# Fitting a nanobody to the ubiquitin-like domain of Ubiquitin-like protein 4A

This site posed a problem of mixed chemistry. A helix and its neighbouring loops displayed acidic and polar side chains among small hydrophobic patches, while an adjacent strand offered backbone hydrogen bonds. A binder had to cover the nonpolar surface without stranding the charges beside it.

The target was the ubiquitin-like domain of Ubiquitin-like protein 4A from Pongo abelii: MQLTVKALQGRECSLQVPEDELVSTLKQLVSEKLNVPVRQQRLLFKGKALADGKRLSDYSIGPNSKLNLVVKPLEK

The starting binder was a nanobody (VHH): QVQLVESGGALVQPGGSLRLSCAASGFISSNSIMRWYRQAPGKEREWVAYIYSRNNYISYEDSVKGRFTISRDDARNTVYLQMNSLKPEDTAVYYCAKESIRGGSLSPASWGQGTQVTVSS

Modelled complex:
């Protein structure tokens, strides 16, 4: 299925993943496309933060869904 | 295409340790995700651990964190799963899989045949 991940300042990417794929794997794809280290990623769908150990289907994420990326700051 | 062969499955007592191997027939490229899955009788296949070669990112399923360790040996084109503090609920056929990331897409997985792990008192 195709997903869109949107970040600030107009940054976005289109990704192709299995419908039952892990959130952590989706973060690897985002890291490759947007150059954001996985440890700095917070992915949101409909206001819910996605947990790495859960599948996309656990959040009812389907084809053409749009996710938001929040880039967490590095440790002070 | 790369062929994967798992080995190291055995019968072990609770609290024991095993090391599983996943030998690849060829080079494992840096864009490869190497994963371990397991399937117990009457249950769906579940992921266990994976490693992404490009950045050495490692992830574990919650029930195995702190007990299992995934690693790789690039010289031997082999991925390992070190399993410690084994429990009866870890009994399953363990599968190795390879996927590749290209341009925001995952390739179809290549799967091994599986290796049986039995944890029994």
């Amino acid at each position: 299925m195709q997903l869109t991940v949107k970040a600030l300042q107009g940054r976005e990417c289109s990704l192709q993943v299995p419908e039952d794929e892990l959130v952590s794997t989706l973060k690897q794809l985002v890291s490759e496309k947007l150059n954001v280290p996985v440890r700095q990623q917070r992915l949101l769908f409909k206001g819910k933060a996605l947990a790495d150990g859960k599948r996309l289907s656990d959040y009812s994420i389907g084809p053409n869904s749009k996710l938001n990326l929040v880039v967490k700051p590095l440790e002070k | 295409q790369v062929q994967l062969v798992e080995s190291g499955g055995a019968l072990v007592q609770p609290g024991g340790s095993l090391r599983l191997s996943c030998a690849a027939s060829g080079f494992i490229s840096s864009n490869s995700i190497m994963r371990w899955y397991r399937q117990a009788p009457g249950k769906e296949r579940e992921w266990v651990a994976y490693i992404y070669s490009r950045n050495n990112y490692i992830s574990y399923e919650d029930s195995v964190k702190g007990r299992f360790t995934i690693s790789r040996d690039d010289a031997r084109n082999t991925v390992y799963l070190q399993m410690n503090s084994l429990k009866p609920e870890d009994t399953a056929v363990y599968y190795c899989a390879k996927e590749s990331i290209r341009g925001g897409s995952l390739s179809p997985a290549s799967w091994g045949q599986g290796t049986q792990v039995t944890v029994s008192s």

All structures and binding outcomes described here were computed predictions, not measurements. Residues are numbered sequentially along each chain, not by an antibody scheme.

Each mutant was made from, and compared with, the current lead, initially the starting design.

## Leu106→Phe

The binder's Leu106, in CDR3, lay against target Pro18, Glu21, Thr25 and Leu29. When binding was examined for Leu106→Phe, the prediction was a loss relative to the current lead. The mutant had no reliable bound structure, so its contacts were unknown. A rigid aromatic ring may have been too bulky for this junction of loop and helix.

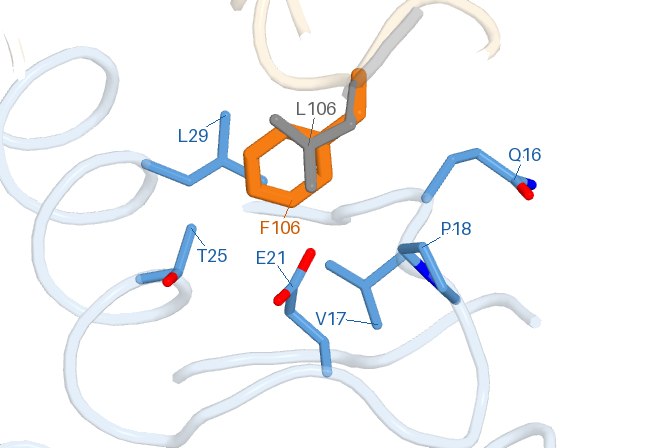
Leu106→Phe, with the old side chain in gray, the new one in orange and target residues, including Pro18, Glu21, Thr25 and Leu29, in blue. These views use one predicted model apiece and draw its polar contacts as dashes; the text follows the consensus of the predictions, so the two can differ.

## Arg35→Lys and Ser105→Asp

Arg35 in CDR1 formed a salt bridge with target Glu21 and a hydrogen bond to Thr25, while Ser105 in CDR3 only grazed target Gln16 and Leu29. Predicted binding with Arg35→Lys and Ser105→Asp worsened, and the binder's placement became uncertain. Lysine's shorter reach or the extra carboxylate near an acidic surface could have been responsible.

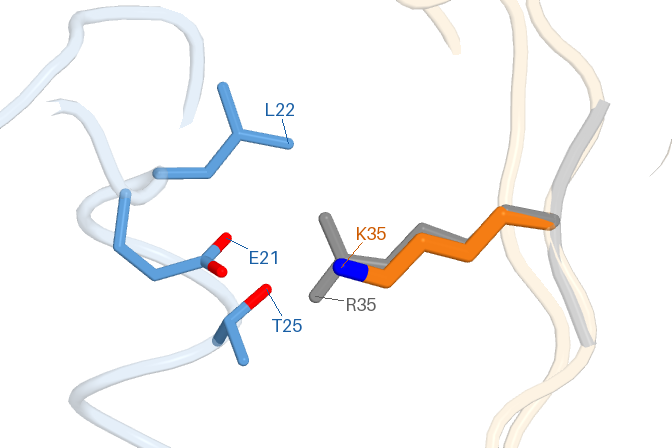
Arg35→Lys, superimposed on the earlier design's pose, beside target Glu21, Leu22 and Thr25.

## Tyr52→Pro

Tyr52 in CDR2 rested on target Gln28 and hydrogen-bonded to Glu32. Carrying Tyr52→Pro, the binder was predicted to bind worse than the current lead. No dependable complex emerged. Proline lacks both the aromatic ring and the hydroxyl, and its constrained backbone may also have distorted CDR2.

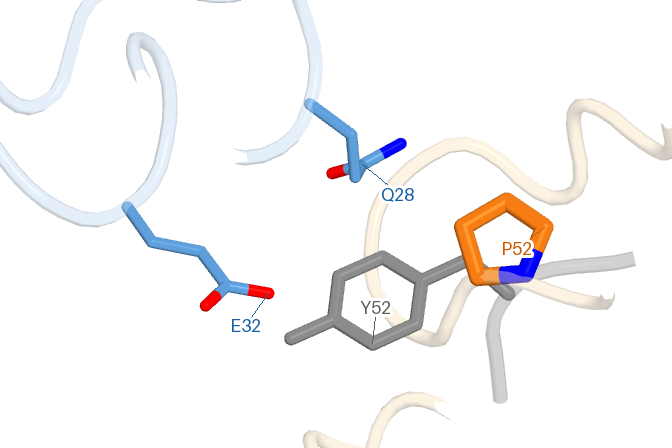
Tyr52→Pro beside target Gln28 and Glu32.

## Ile101→Leu

Ile101 in CDR3 covered Gln28, Leu29 and Glu32 on the target helix. In silico, Ile101→Leu was expected to lower affinity. The new contacts could not be assigned. Because these residues are isomers, the loss suggested that the position of the branch mattered, beyond hydrophobicity alone.

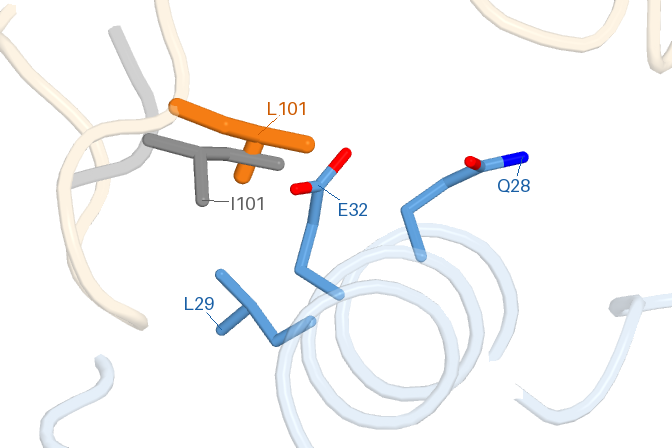
Ile101→Leu beside target Gln28, Leu29 and Glu32.

## Glu99→Ser

Glu99 in CDR3 held its negative charge close to that of target Glu21. For Glu99→Ser, the computed result was a loss of binding relative to the current lead, with no well-defined complex. Removing a likely repulsion was thus not sufficient, and the contacts did not explain why.

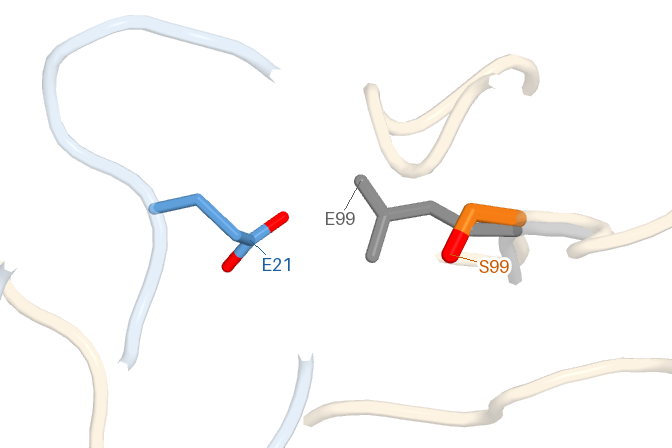
Glu99→Ser near target Glu21.

## Ile101→Trp and Ser105→Tyr

Both substitutions enlarged CDR3, where Ile101 sat on the target helix and Ser105 brushed target Gln16 and Leu29. Modelled binding with Ile101→Trp and Ser105→Tyr worsened. The bound geometry was unresolved, and either ring might have crowded the loop away from the target.

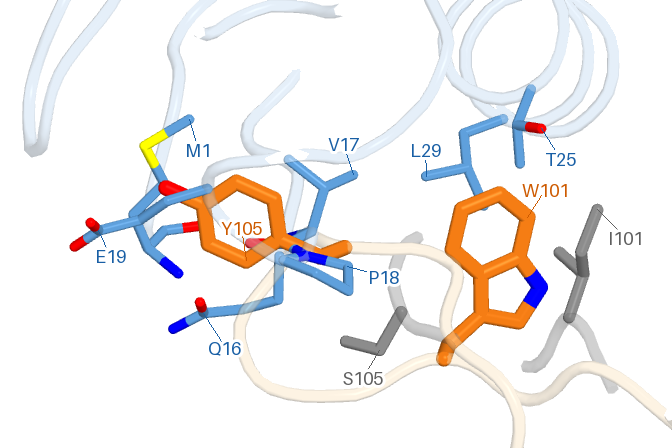
Ile101→Trp and Ser105→Tyr, superimposed on the earlier design's pose, with target residues including Gln16, Pro18, Thr25 and Leu29.

## Tyr57→Thr

Tyr57 in CDR2 leaned on target Gln28 and Val38. With Tyr57→Thr, the binder was predicted to bind less well than the current lead and could not be placed with confidence. Threonine probably could not span the surface that the ring had covered.

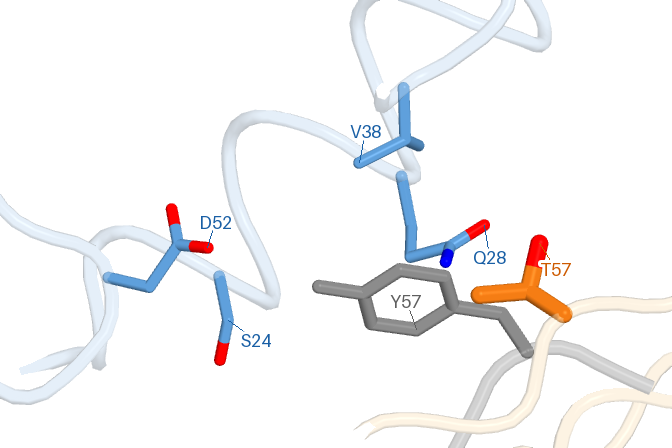
Tyr57→Thr among target Ser24, Gln28, Val38 and Asp52.

## Gly104→Tyr

Gly104 in CDR3 made a backbone-to-backbone hydrogen bond with Gln16 on the target strand. The calculations indicated that Gly104→Tyr would lower affinity, and they gave no trustworthy contacts. Pairing with the strand may have required the close approach or unusual backbone angles that glycine permits.

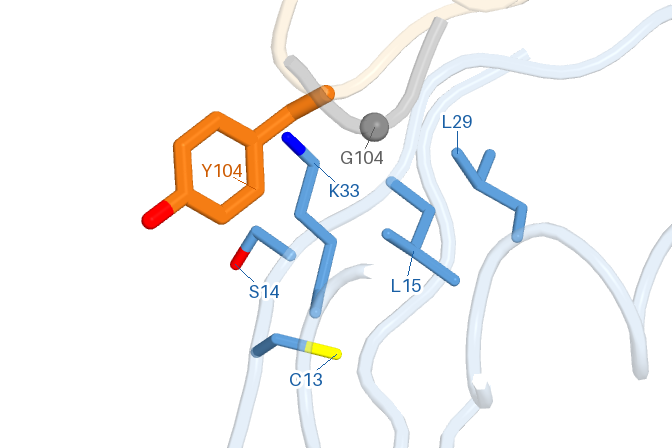
Gly104→Tyr with target residues including Ser14, Leu15, Leu29 and Lys33.

## Tyr50→Gly and Gly104→Phe

Tyr50 in CDR2 contacted target Leu22 and Ser24, hydrogen-bonding to the serine's side chain and backbone. The binder's Gly104 paired with target Gln16. Assessed together, Tyr50→Gly and Gly104→Phe gave a predicted loss against the current lead and no settled binding mode. A cavity at position 50 and crowding at position 104 were both plausible causes.

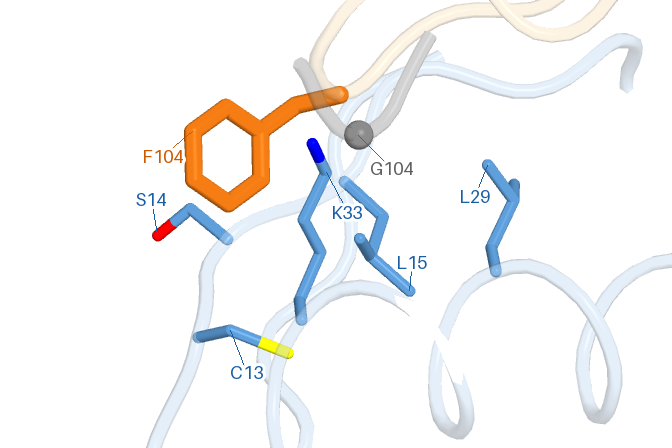
Gly104→Phe with target residues including Ser14, Leu15, Leu29 and Lys33.

## Glu99→Gln and Ile101→Trp

In CDR3, Glu99 faced target Glu21, and Ile101 lay across target Gln28, Leu29 and Glu32. Computed binding with Glu99→Gln and Ile101→Trp weakened, leaving the interface undefined. Tryptophan had now appeared in two unfavorable mutants, which was consistent with crowding, although neither isolated its effect.

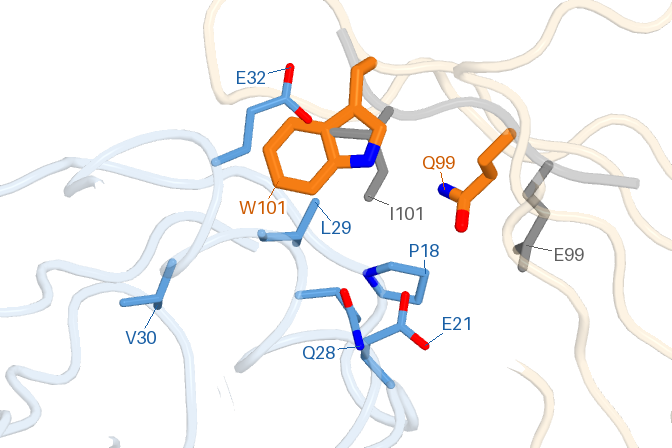
Glu99→Gln and Ile101→Trp with target residues including Glu21, Gln28, Leu29 and Glu32.

## Arg35→Leu and Arg54→Asn

Arg35 in CDR1 engaged target Glu21 and Thr25, while Arg54 in CDR2 formed a salt bridge with target Glu32. Carrying Arg35→Leu and Arg54→Asn, the binder was modelled as weaker than the current lead, and its orientation was uncertain. Losing positive charge opposite the glutamates was a likely cause, but the two effects could not be separated.

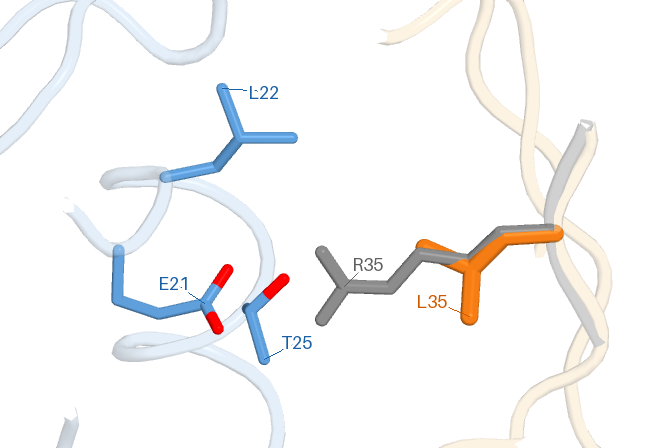
Arg35→Leu, superimposed on the earlier design's pose, beside target Glu21, Leu22 and Thr25.

## Tyr57→Ile

This substitution replaced the CDR2 ring that touched target Gln28 and Val38 with an aliphatic side chain. In silico, Tyr57→Ile was expected to reduce affinity, and no reliable contacts emerged. Together with the threonine mutant, this suggested that a short, branched residue could not replace the ring, whether polar or not.

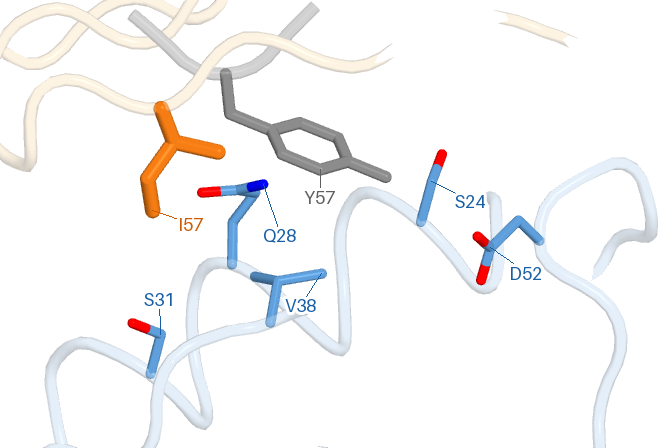
Tyr57→Ile with target residues including Ser24, Gln28, Val38 and Asp52.

## Tyr52→Phe

The binder's Tyr52 met target Gln28 with its ring and hydrogen-bonded to target Glu32. Binding was evaluated for Tyr52→Phe, and the prediction fell below the current lead. The complex was poorly defined, but only the hydroxyl had been removed, so its hydrogen bond probably mattered in the starting design, which remained the current lead.

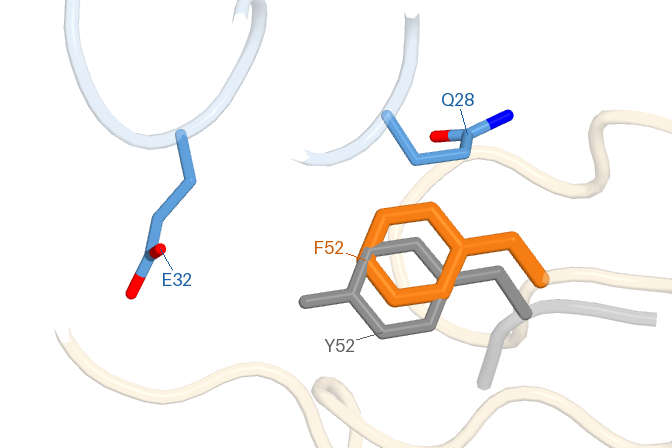
Tyr52→Phe beside target Gln28 and Glu32.

## Gly103→His

Gly103 in CDR3 made only marginal contact with target Lys33. Predicted binding with Gly103→His improved, and this mutant became the current lead.

His103 itself merely grazed target Glu32, so its own contacts did not explain the gain. Elsewhere, framework Glu44 gained a salt bridge with target Arg55, and framework Trp47 settled against target Gly53. The binder's Tyr50 exchanged its hydrogen bonding from target Ser24 to Thr25, while the binder's Arg35 lost its bond to that threonine. Histidine may have altered the loop and thereby reseated the nanobody.

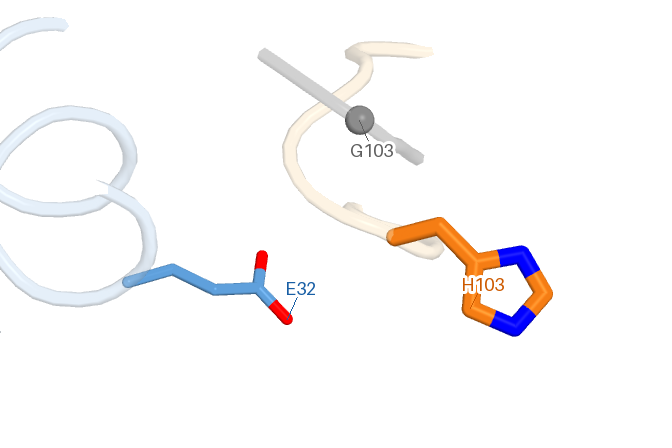
Gly103→His near target Glu32.

## Ser59→Leu

Ser59 in CDR2 had no persistent contact with the target. Carrying Ser59→Leu, the binder was predicted to bind better than the current lead, so Leu59 was carried forward with His103.

Leu59 rested against target Asp52, and the binder's Arg35 recovered its hydrogen bond to target Thr25. The longer side chain probably extended the interface, since even an aspartate offers some carbon surface for packing.

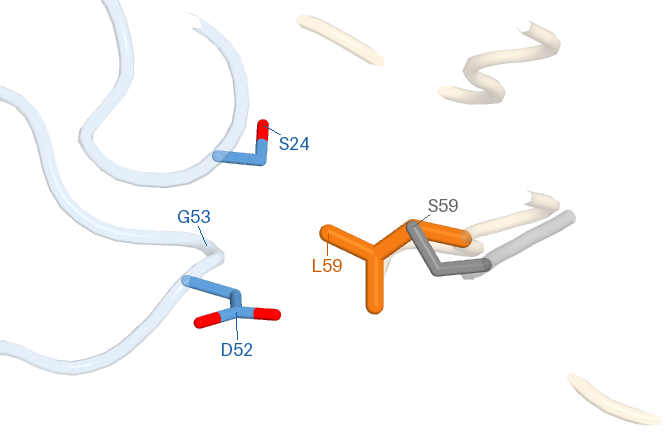
Ser59→Leu near target Ser24, Asp52 and Gly53.

## Ile33→Met

Ile33 in CDR1 sat against target Thr25. By calculation, Ile33→Met was expected to lower affinity, and it was not kept.

Met33 reached target Gln28 as well as Thr25, but the hydrogen bond from binder Tyr50 to Thr25 disappeared. The extra contact may not have repaid that loss and the cost of ordering a flexible side chain.

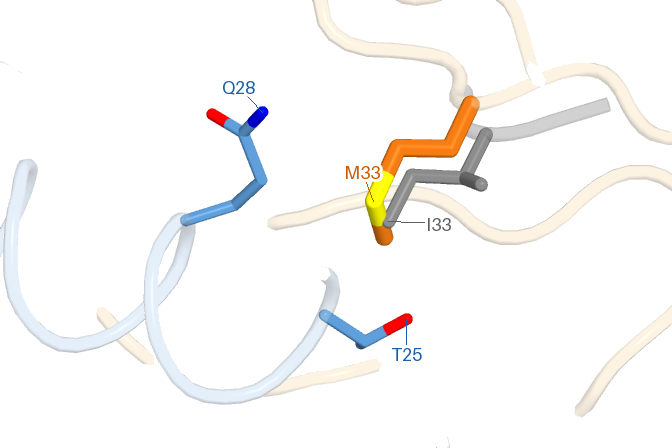
Ile33→Met beside target Thr25 and Gln28.

## Glu99→Arg and Leu106→Val

In the current lead's CDR3, Glu99 still faced the like charge of target Glu21, and Leu106 touched target Glu21, Thr25 and Leu29. When binding was examined for Glu99→Arg with Leu106→Val, the prediction was a large gain, and both substitutions were carried forward.

Arg99 formed a salt bridge with target Glu21, and Val106 nestled against target Pro18 and Leu29. The binder's Gly104 regained the backbone hydrogen bond to target Gln16 seen at the start, and neighbouring Ser105 also packed against that glutamine. The bond between binder Arg35 and target Thr25 was lost again.

Turning repulsion into attraction plausibly supplied what serine could not, while the smaller valine may have let CDR3 approach the strand. Neither substitution was tested alone, so the credit belonged to the pair.

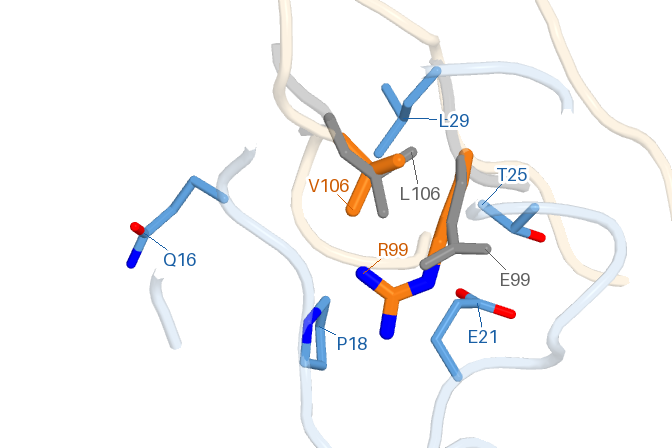
Glu99→Arg and Leu106→Val among target Gln16, Pro18, Glu21, Thr25 and Leu29.

## Arg35→Gly and Arg99→Thr

Arg35 in CDR1 and Arg99 in CDR3 both formed salt bridges with target Glu21. Predicted binding with Arg35→Gly and Arg99→Thr worsened greatly, and the current lead stood. No credible bound structure remained. Depriving Glu21 of its positive partners was the likely cause, although each arginine's share was unknown.

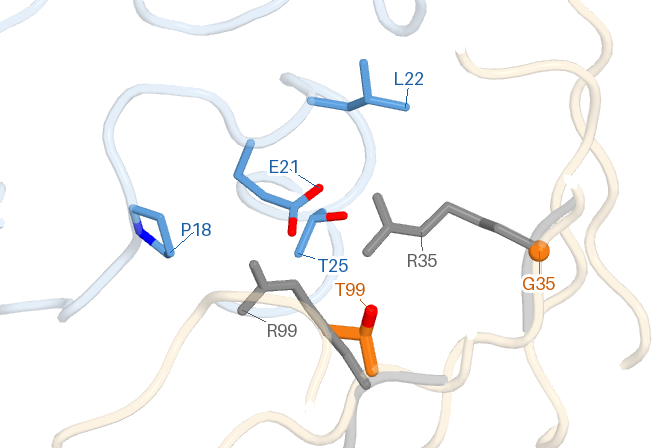
Arg35→Gly and Arg99→Thr, superimposed on the earlier design's pose, near target Pro18, Glu21, Leu22 and Thr25.

## The final design

The best design combined Ser59→Leu, Glu99→Arg, Gly103→His and Leu106→Val. It had a confidently modelled interface and was predicted to bind far better than the starting nanobody.

Its sequence was: QVQLVESGGALVQPGGSLRLSCAASGFISSNSIMRWYRQAPGKEREWVAYIYSRNNYILYEDSVKGRFTISRDDARNTVYLQMNSLKPEDTAVYYCAKRSIRHGSVSPASWGQGTQVTVSS

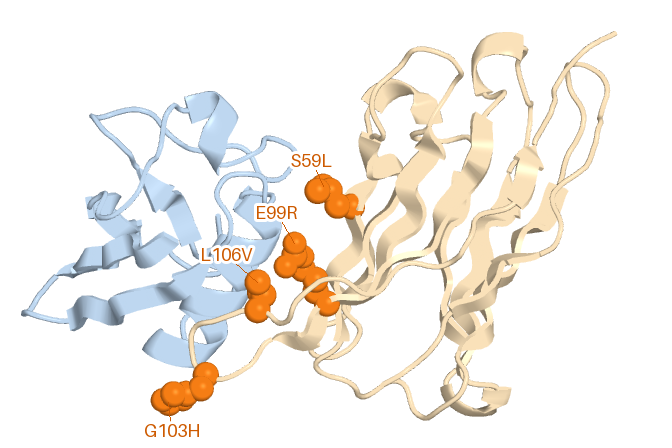
The whole final complex, with the target in pale blue, the binder in pale orange and the side chains that differ from the start as orange spheres.

## What this target wanted from a binder

The predictions favored positive charge around target Glu21, supplied by arginines at binder positions 35 and 99. They also favored aromatic cover over the helix and adjoining loops: binder Trp47 and Tyr50 on target Leu22, Tyr52 on target Gln28, and Tyr57 on target Ser24 and Val38. Polar groups completed this surface, with binder Tyr50, Asn55 and Tyr57 hydrogen-bonding to target Thr25, Gln28 and Asp52, respectively.

The preferred aliphatic residues were Ile33 on target Thr25, Leu59 on target Asp52, Ile101 on target Gln28 and Leu29, and Val106, tested only with Arg99, on target Pro18 and Leu29. Glycine was favored at binder position 104, where it paired with the target strand, and histidine at 103, apparently for an indirect effect.

The predictions argued against removing the arginines facing Glu21, merely neutralizing binder position 99, or replacing the CDR2 tyrosines. They also disfavored aromatic bulk at binder positions 104 and 106, and possibly 101. Even conservative substitutions at binder positions 33, 52 and 101 lowered predicted binding, suggesting that exact shape and hydrogen bonding counted alongside general side-chain class.